# Side-chain replacements in a minibinder against a Burkholderiaceae exported protein

The target is an exported protein from Burkholderiaceae, and the sequence shown may be a single domain of it.

Target sequence: MKTCFRAVVVSCAMATIAMPALAGGDMPGMNAGGATMSASNATLTDAEVKAIDAGRRLVTLKHGALDNIGMPPMTMAFKAGDAAMIPPLHVGDKVRVRVENVNGTLTIVKLVKRP

Starting binder, a helical design of 94 residues: SEREARREERRLIDEIVAELERRGVRSIAAGGYSPREILEAIAASRHEAARFILRRMLRAAREGRIDALRRLYRFFAEAFYGSEEAFLRAHLAQ

This is the structural model for those sequences.
């Protein structure tokens, strides 16, 4: 077989959306520096922090629809995927998030504060 | 509607229990409670996420991922009650 083999453990791929495959990437659009955030924004959902439980790494969010996991707008607690997400948060903060169902745990895998 | 939601919950519970029985799974939680008792307690919470969680649990059961099903239950209990112990105390009391 002349084909490269597919990932033996496809799994690892996720953590590595690292960059720069796009050498310039975008179609000359540009290198506006910082443009990479826009792709992440396309998958993020607006939310407001309603409660924080740092000890259990839970953040309660009032969130818009999480279409990627089929969840309608509601207020629900989610696990923080990285404990470092929690210290900068305060109740009332407006954020944009991506939530994934990581093998049964609804987990915030990306969180960005909004102005 | 509310009545429609409760019917769906009952259907989901029946299907999950049937899948677990087919696979010989007799327990999904601490304390010796049956799977049906636990699933009915999730629905009895009346939390709007309950149907979402039950639908995911059914999918996991159909795919044979029983550990994922147990993690979904524990996540629900942790998120809305603080711990599995607190959930069990609230619904299935000692």
């Amino acid at each position: 077989m002349k084909t490269c083999f597919r990932a033996v453990v496809v799994s690892c791929a996720m953590a590595t959306i690292a960059m720069p495959a796009l050498a310039g990437g975008d179609m000359p659009g540009m290198n506006a520096g910082g443009a990479t955030m826009s792709a992440s924004n396309a998958t993020l959902t607006d939310a407001e922090v309603k409660a924080i439980d740092a000890g259990r790494r839970l953040v309660t969010l009032k969130h818009g629809a999480l279409d990627n996991i089929g969840m309608p707008p509601m207020t629900m607690a989610f696990k923080a995927g990285d404990a470092a997400m929690i210290p900068p948060l305060h109740v009332g903060d407006k954020v944009r998030v991506r939530v994934e169902n990581v093998n049964g745990t609804l987990t915030i895998v990306k969180l960005v504060k909004r102005p | 509607s509310e009545r429609e939601a409760r019917r769906e919950e009952r259907r989901l519970i029946d299907e999950i229990v049937a899948e677990l029985e087919r696979r010989g799974v007799r327990s999904i939680a601490a304390g010796g409670y049956s799977p049906r008792e636990i699933l009915e307690a999730i629905a009895a919470s009346r939390h709007e996420a309950a149907r979402f969680i039950l639908r995911r649990m059914l999918r996991a059961a159909r795919e044979g991922r029983i550990d994922a099903l147990r993690r979904l239950y524990r996540f629900f209990a942790e998120a809305f009650y603080g711990s599995e112990e607190a959930f069990l105390r609230a619904h299935l009391a000692q």

The site on the target is built mostly from strands and loops. It includes the nonpolar side chains of Met71, Met74, Met76, Phe78 and Leu106, along with a more polar stretch containing Asn101, Asn103 and Gly104. The binder faces it with helices 3 and 4.

All structures and effects on binding described here are computed, not measured. Each variant is made from, and compared with, the current lead, meaning the best design so far.

## Variant 1: p.Phe52Ser and p.Glu78Asp

Binder Phe52, in helix 3, rests against target Met71 and Leu106, while Glu78, in helix 4, only grazes target Arg56 and Leu58. With serine and aspartate in their places, the variant ranks lower than the starting design. No reliable binding pose emerges. Loss of the ring's nonpolar packing is a plausible cause, but the two replacements cannot be separated.

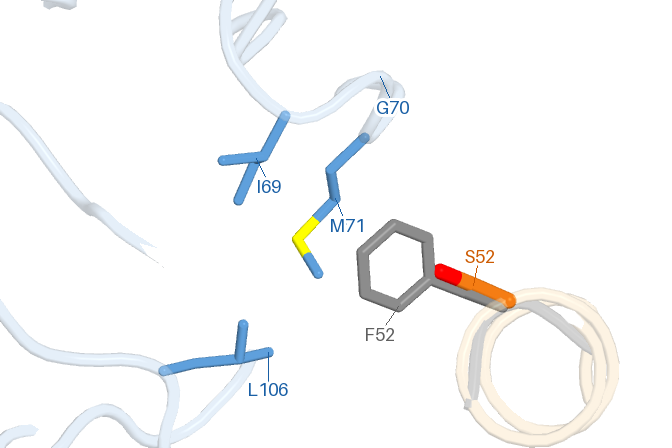
The p.Phe52Ser replacement overlaid on the earlier pose, with the old side chain gray, the new one orange and target Ile69, Gly70, Met71 and Leu106 blue. In every panel, a dashed line is a polar contact in that particular model; some don't hold up in repeat predictions, and the text doesn't count them.

## Variant 2: p.Phe75Met

Methionine replaces binder Phe75, a helix 4 residue lying against target Met76, Thr105 and Leu106. The modelled interaction gets weaker, and the binder's placement becomes uncertain. Although methionine is also nonpolar, its flexible chain may fill this space less well than a flat ring.

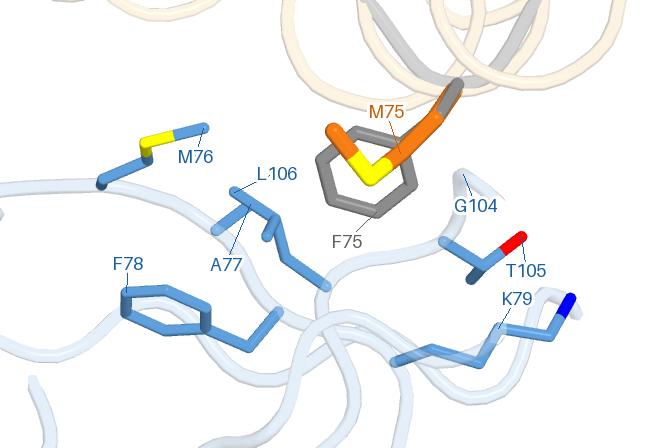
The p.Phe75Met replacement on the earlier pose, near target Met76, Thr105 and Leu106.

## Variant 3: p.Ile53Phe

Binder Ile53, in helix 3, has no consistent contact with the target. With phenylalanine there, predicted affinity increases greatly, and this variant becomes the current lead.

The new ring meets target Met76 and Leu106, probably covering nonpolar surface that isoleucine cannot reach. Binder Phe52 also gains contact with target Gly70, and binder Glu78 with target Leu58, while binder Ala49 and Phe75 lose touch with target Met76.

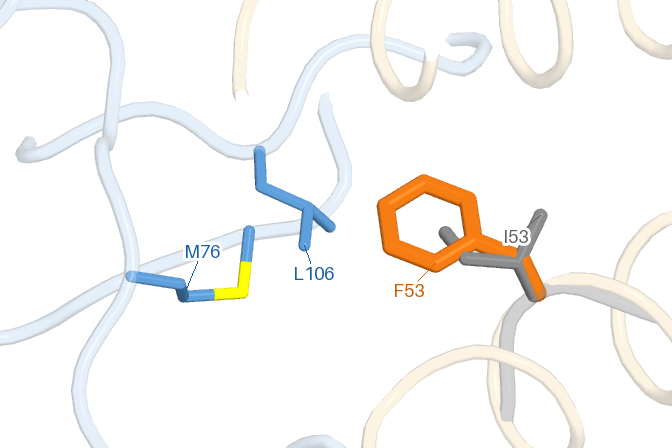
The p.Ile53Phe replacement beside target Met76 and Leu106, with the old binder overlaid on the new pose.

## Variant 4: p.Ala49Ile and p.Phe75Trp

Two binder side chains grow: Ala49, which touches target Met74 from helix 3, and Phe75, which now sits against target Phe78, Thr105 and Leu106. The variant scores far below the current lead and has no dependable pose. Either larger residue could crowd the interface.

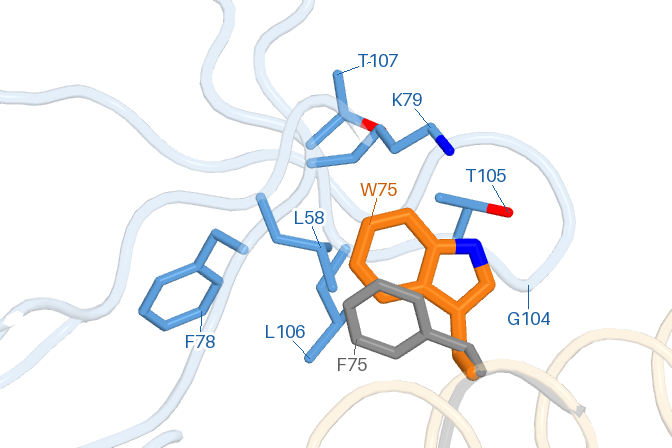
The p.Phe75Trp replacement on the earlier pose, near target Phe78, Thr105 and Leu106.

## Variant 5: p.Phe75Arg

Arginine takes the place of the binder ring that contacts target Phe78, Thr105 and Leu106. By the model, this design is much less likely to bind. Its position on the target is unresolved. A charged group is costly to remove from water, and these largely nonpolar surroundings probably offer little in return.

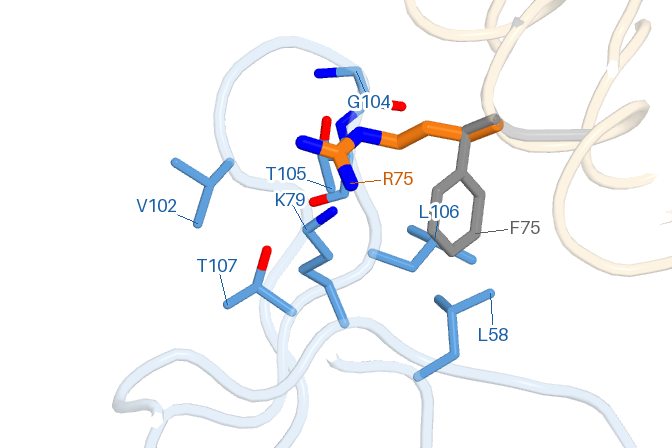
The p.Phe75Arg replacement on the earlier pose, near target Leu58, Lys79, Thr105 and Leu106.

## Variant 6: p.Leu72Asn

Binder Leu72, in helix 4, lies against target Gly104. Changing it to asparagine makes the modelled interaction weaker. The new residue finds no lasting partner, the pose shifts, and binder Glu78 leaves target Leu58. Glycine leaves its backbone exposed, and leucine may cover that surface better than a polar amide does.

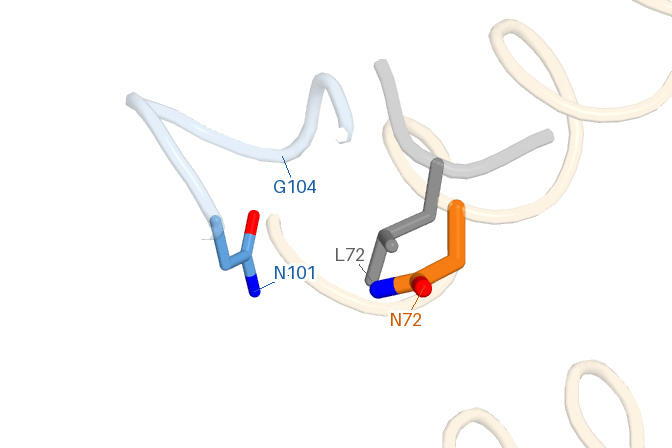
The p.Leu72Asn replacement with target Asn101 and Gly104.

## Variant 7: p.Ala5Ser

Serine replaces binder Ala5, a helix 1 residue with no regular target contact. The variant ranks lower. Ser5 also stays off the target, yet the pose shifts: binder Phe75 regains target Met76, and binder Glu78 loses target Leu58. The contacts do not explain how this distant change acts.

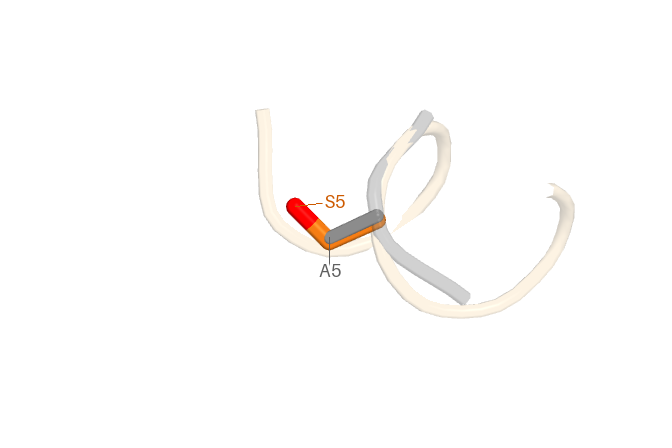
The p.Ala5Ser replacement, with the old binder overlaid on the new pose and no target residue close enough to draw.

## Variant 8: p.Ala60Tyr

Binder Ala60, in helix 3, makes no persistent contact with the target. The tyrosine variant scores above the current lead and succeeds it, carrying Phe53 along. Tyr60 forms a hydrogen bond to target Asn101, and binder Phe75 again touches target Met76. The long side chain likely brings a hydroxyl to a polar patch beyond alanine's reach.

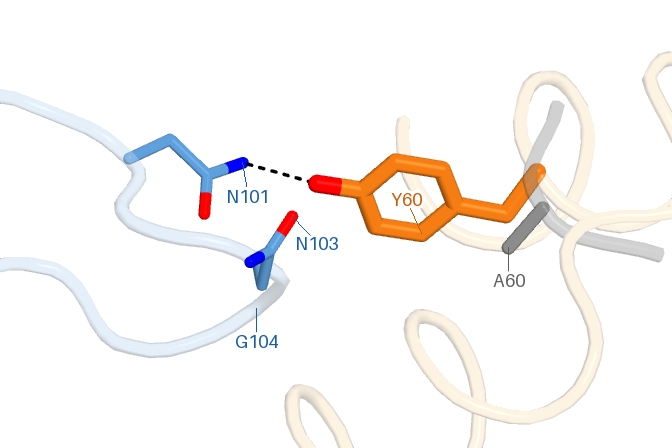
The p.Ala60Tyr replacement with target Asn101, Asn103 and Gly104.

## Variant 9: p.Arg56Glu

Binder Arg56, in helix 3, hydrogen-bonds to the backbone of target Ile69, and glutamate reverses its charge. Predicted affinity increases, so Glu56 is carried forward.

Glu56 bonds to target Asn101 instead. Binder Tyr60 now also rests on target Gly104 and bonds to its backbone, although a salt bridge between binder Glu78 and target Lys79 is lost. The richer hydrogen bonding around target Asn101 appears to outweigh the losses.

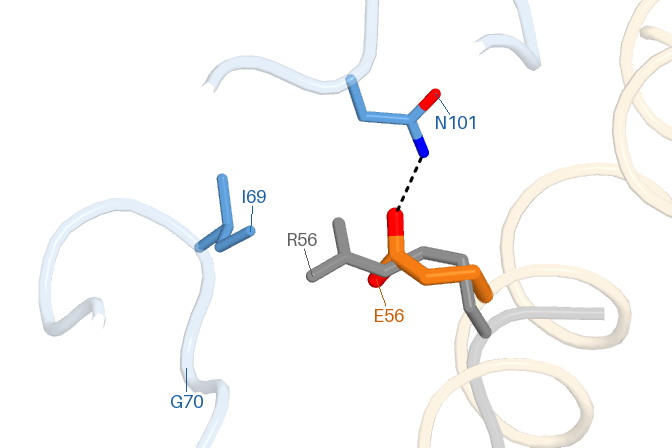
The p.Arg56Glu replacement with target Ile69, Gly70 and Asn101.

## Variant 10: p.Glu48Tyr

Tyrosine replaces binder Glu48, which leans on target Met74 from helix 3. The modelled interaction gets much weaker. The binder adopts a different pose, with Tyr48 against target Met76. The bulky ring may be incompatible with the previous arrangement, so its new contact need not be a net gain.

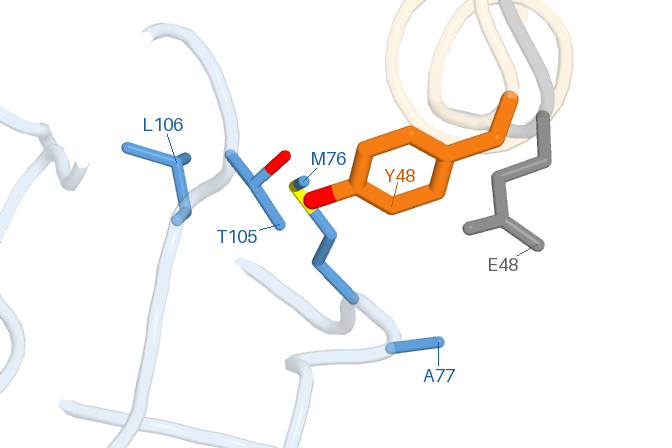
The p.Glu48Tyr replacement near target Met76, Ala77, Thr105 and Leu106, with the old binder overlaid on the new pose.

## Variant 11: p.Glu48Val and p.Phe53Val

Valine replaces both binder Glu48, which touches target Met74, and binder Phe53, which covers target Met76 and Leu106. This variant ranks far lower.

Val48 keeps the contact with target Met74, but Val53 no longer engages the target. Also lost are a backbone hydrogen bond between binder Leu72 and target Gly104, and packing between binder Glu78 and target Arg56. Valine may simply be too short at position 53, as isoleucine seems to be, though Val48 could contribute.

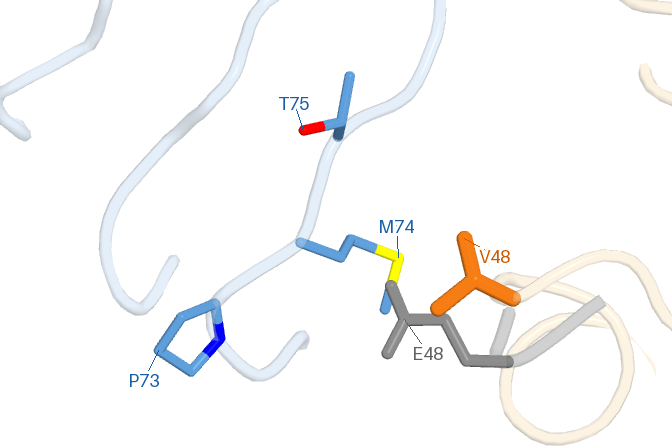
The p.Glu48Val replacement with target Pro73, Met74 and Thr75.

## Variant 12: p.Tyr60Ala and p.Phe75Arg

Binder Tyr60 bonds to target Asn101 and Gly104, while binder Phe75 contacts target Met76, Thr105 and Leu106. When they become alanine and arginine, predicted affinity decreases sharply.

Ala60 holds no contact, and Arg75 retains only target Met76. In the shifted pose, binder Ala79 and Phe80 reach target Met76 and Met74, respectively, but binder Glu48, Leu72 and Glu78 lose interactions. Both replacements probably hurt, given variants 5 and 8.

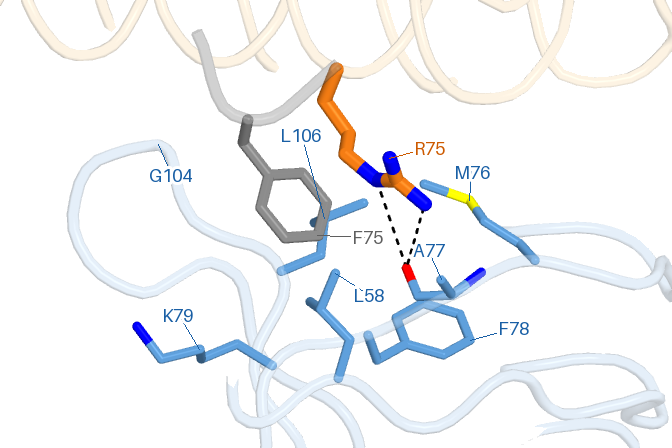
The p.Phe75Arg replacement near target Met76, Ala77, Phe78 and Leu106.

## Variant 13: p.Glu48Asp and p.Phe75His

Binder Glu48, next to target Met74, shortens to aspartate, and histidine replaces binder Phe75 against target Met76, Thr105 and Leu106. By the model, the result is more likely to bind, and both replacements enter the current lead.

Asp48 has no stable contact. His75 sits against target Phe78, Thr105 and Leu106 and hydrogen-bonds to the backbones of target Ala77 and Leu106. Binder Leu72 gains target Leu106 and binder Ala79 gains target Ala77, while binder Glu78 loses target Arg56. Histidine plausibly preserves flat-ring packing while satisfying backbone polar groups, but neither replacement is tested alone.

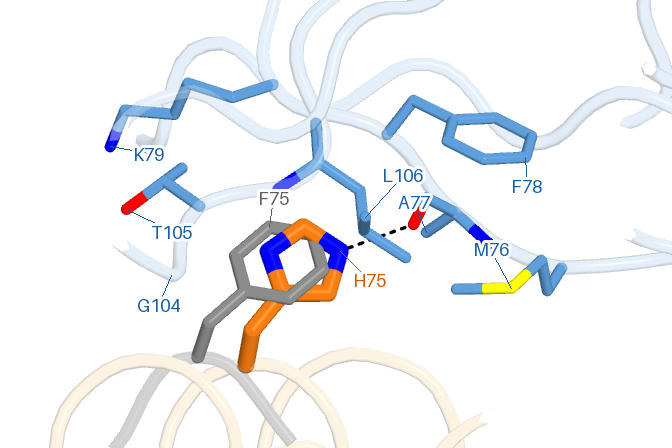
The p.Phe75His replacement near target Ala77, Phe78, Thr105 and Leu106.

## Variant 14: p.Tyr60His and p.Arg71Thr

Binder Tyr60 bonds to target Asn101 and Gly104. Binder Arg71, in helix 4, bonds to the backbone of target Asn103 and touches target Gly104. With histidine and threonine there, the design scores far below the current lead.

His60 only brushes target Asn101, and Thr71 keeps just the contact with target Gly104. Binder Glu78 gains a salt bridge to target Lys79, but binder His75 and Ala79 lose target Phe78 and Ala77, respectively. Both shorter side chains likely fall short of their hydrogen-bond partners, though their separate effects are unknown.

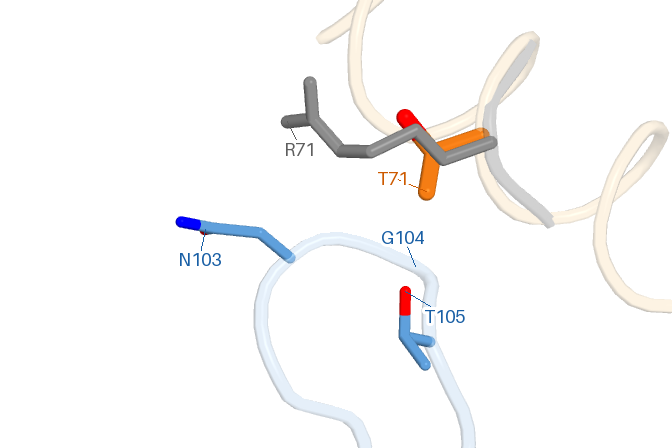
The p.Arg71Thr replacement with target Asn103, Gly104 and Thr105.

## Variant 15: p.Glu56Asp

Binder Glu56, hydrogen-bonded to target Asn101, loses one methylene group but keeps its charge. The modelled interaction becomes far weaker, and no trustworthy pose is found. This suggests that reach and geometry matter here, and that negative charge alone is insufficient.

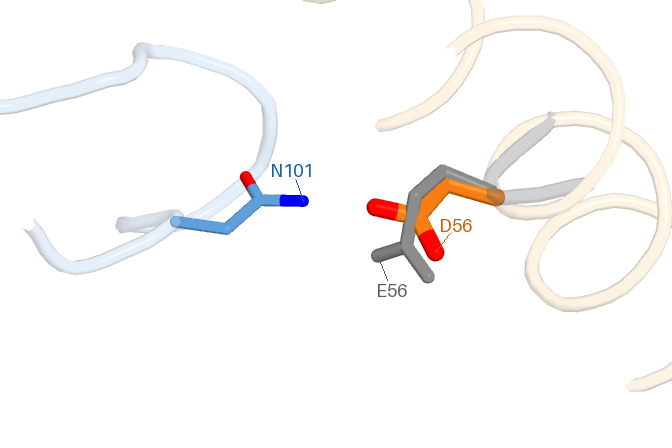
The p.Glu56Asp replacement on the earlier pose, beside target Asn101.

## Variant 16: p.Leu69Phe

Phenylalanine replaces binder Leu69, a helix 4 residue without sustained target contact. Predicted affinity is essentially unchanged, and the current lead keeps leucine. Phe69 does not engage the target either, which probably explains the tolerance. A salt bridge appears between binder Glu78 and target Arg56 without evident benefit.

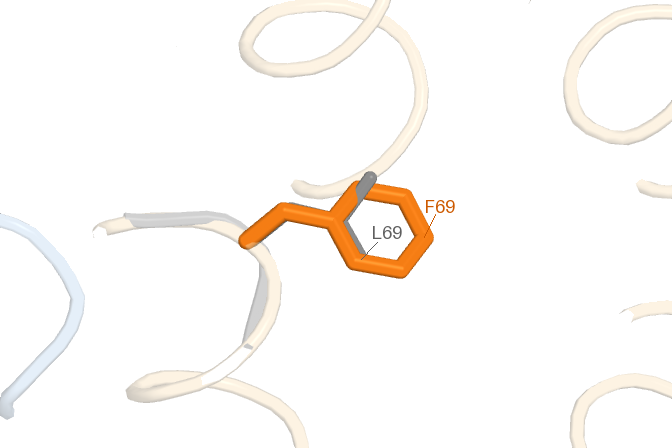
The p.Leu69Phe replacement, with no target residue near enough to show.

## The highest-ranked design

Variant 13 is the best overall, carrying p.Glu48Asp, p.Ile53Phe, p.Arg56Glu, p.Ala60Tyr and p.Phe75His. It ranks far higher than the starting design, and its interface is predicted with confidence.

Final sequence: SEREARREERRLIDEIVAELERRGVRSIAAGGYSPREILEAIAASRHDAARFFLREMLRYAREGRIDALRRLYRHFAEAFYGSEEAFLRAHLAQ

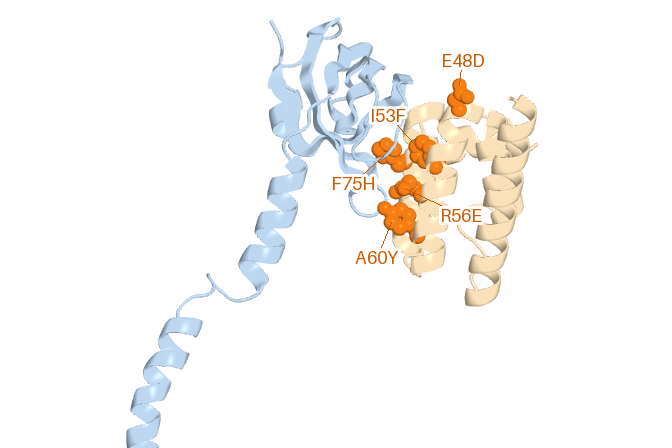
The whole final complex, with the target pale blue, the binder pale orange and side chains that differ from the start as orange spheres.

## What this target wants from a binder

The predictions favor aromatic rings over the target's nonpolar surface. Binder Phe53 covers target Met76 and Leu106, and binder Phe52, altered only in a paired replacement, spans target Ile69 to Met71 and Leu106. At binder position 75 they favor a compact flat ring, either phenylalanine or, alongside Asp48, a histidine that also bonds to the target backbone.

Around target Asn101, Asn103 and Gly104, they favor side chains long enough to form hydrogen bonds: binder Glu56, Tyr60 and, less certainly, Arg71, with nonpolar Leu72 packed alongside.

The predictions disfavor methionine or arginine at binder position 75, aspartate at 56, asparagine at 72, tyrosine at 48 and smaller side chains at 53 and 60. Even a conservative replacement can be costly in the model when it shortens a side chain that must reach its partner.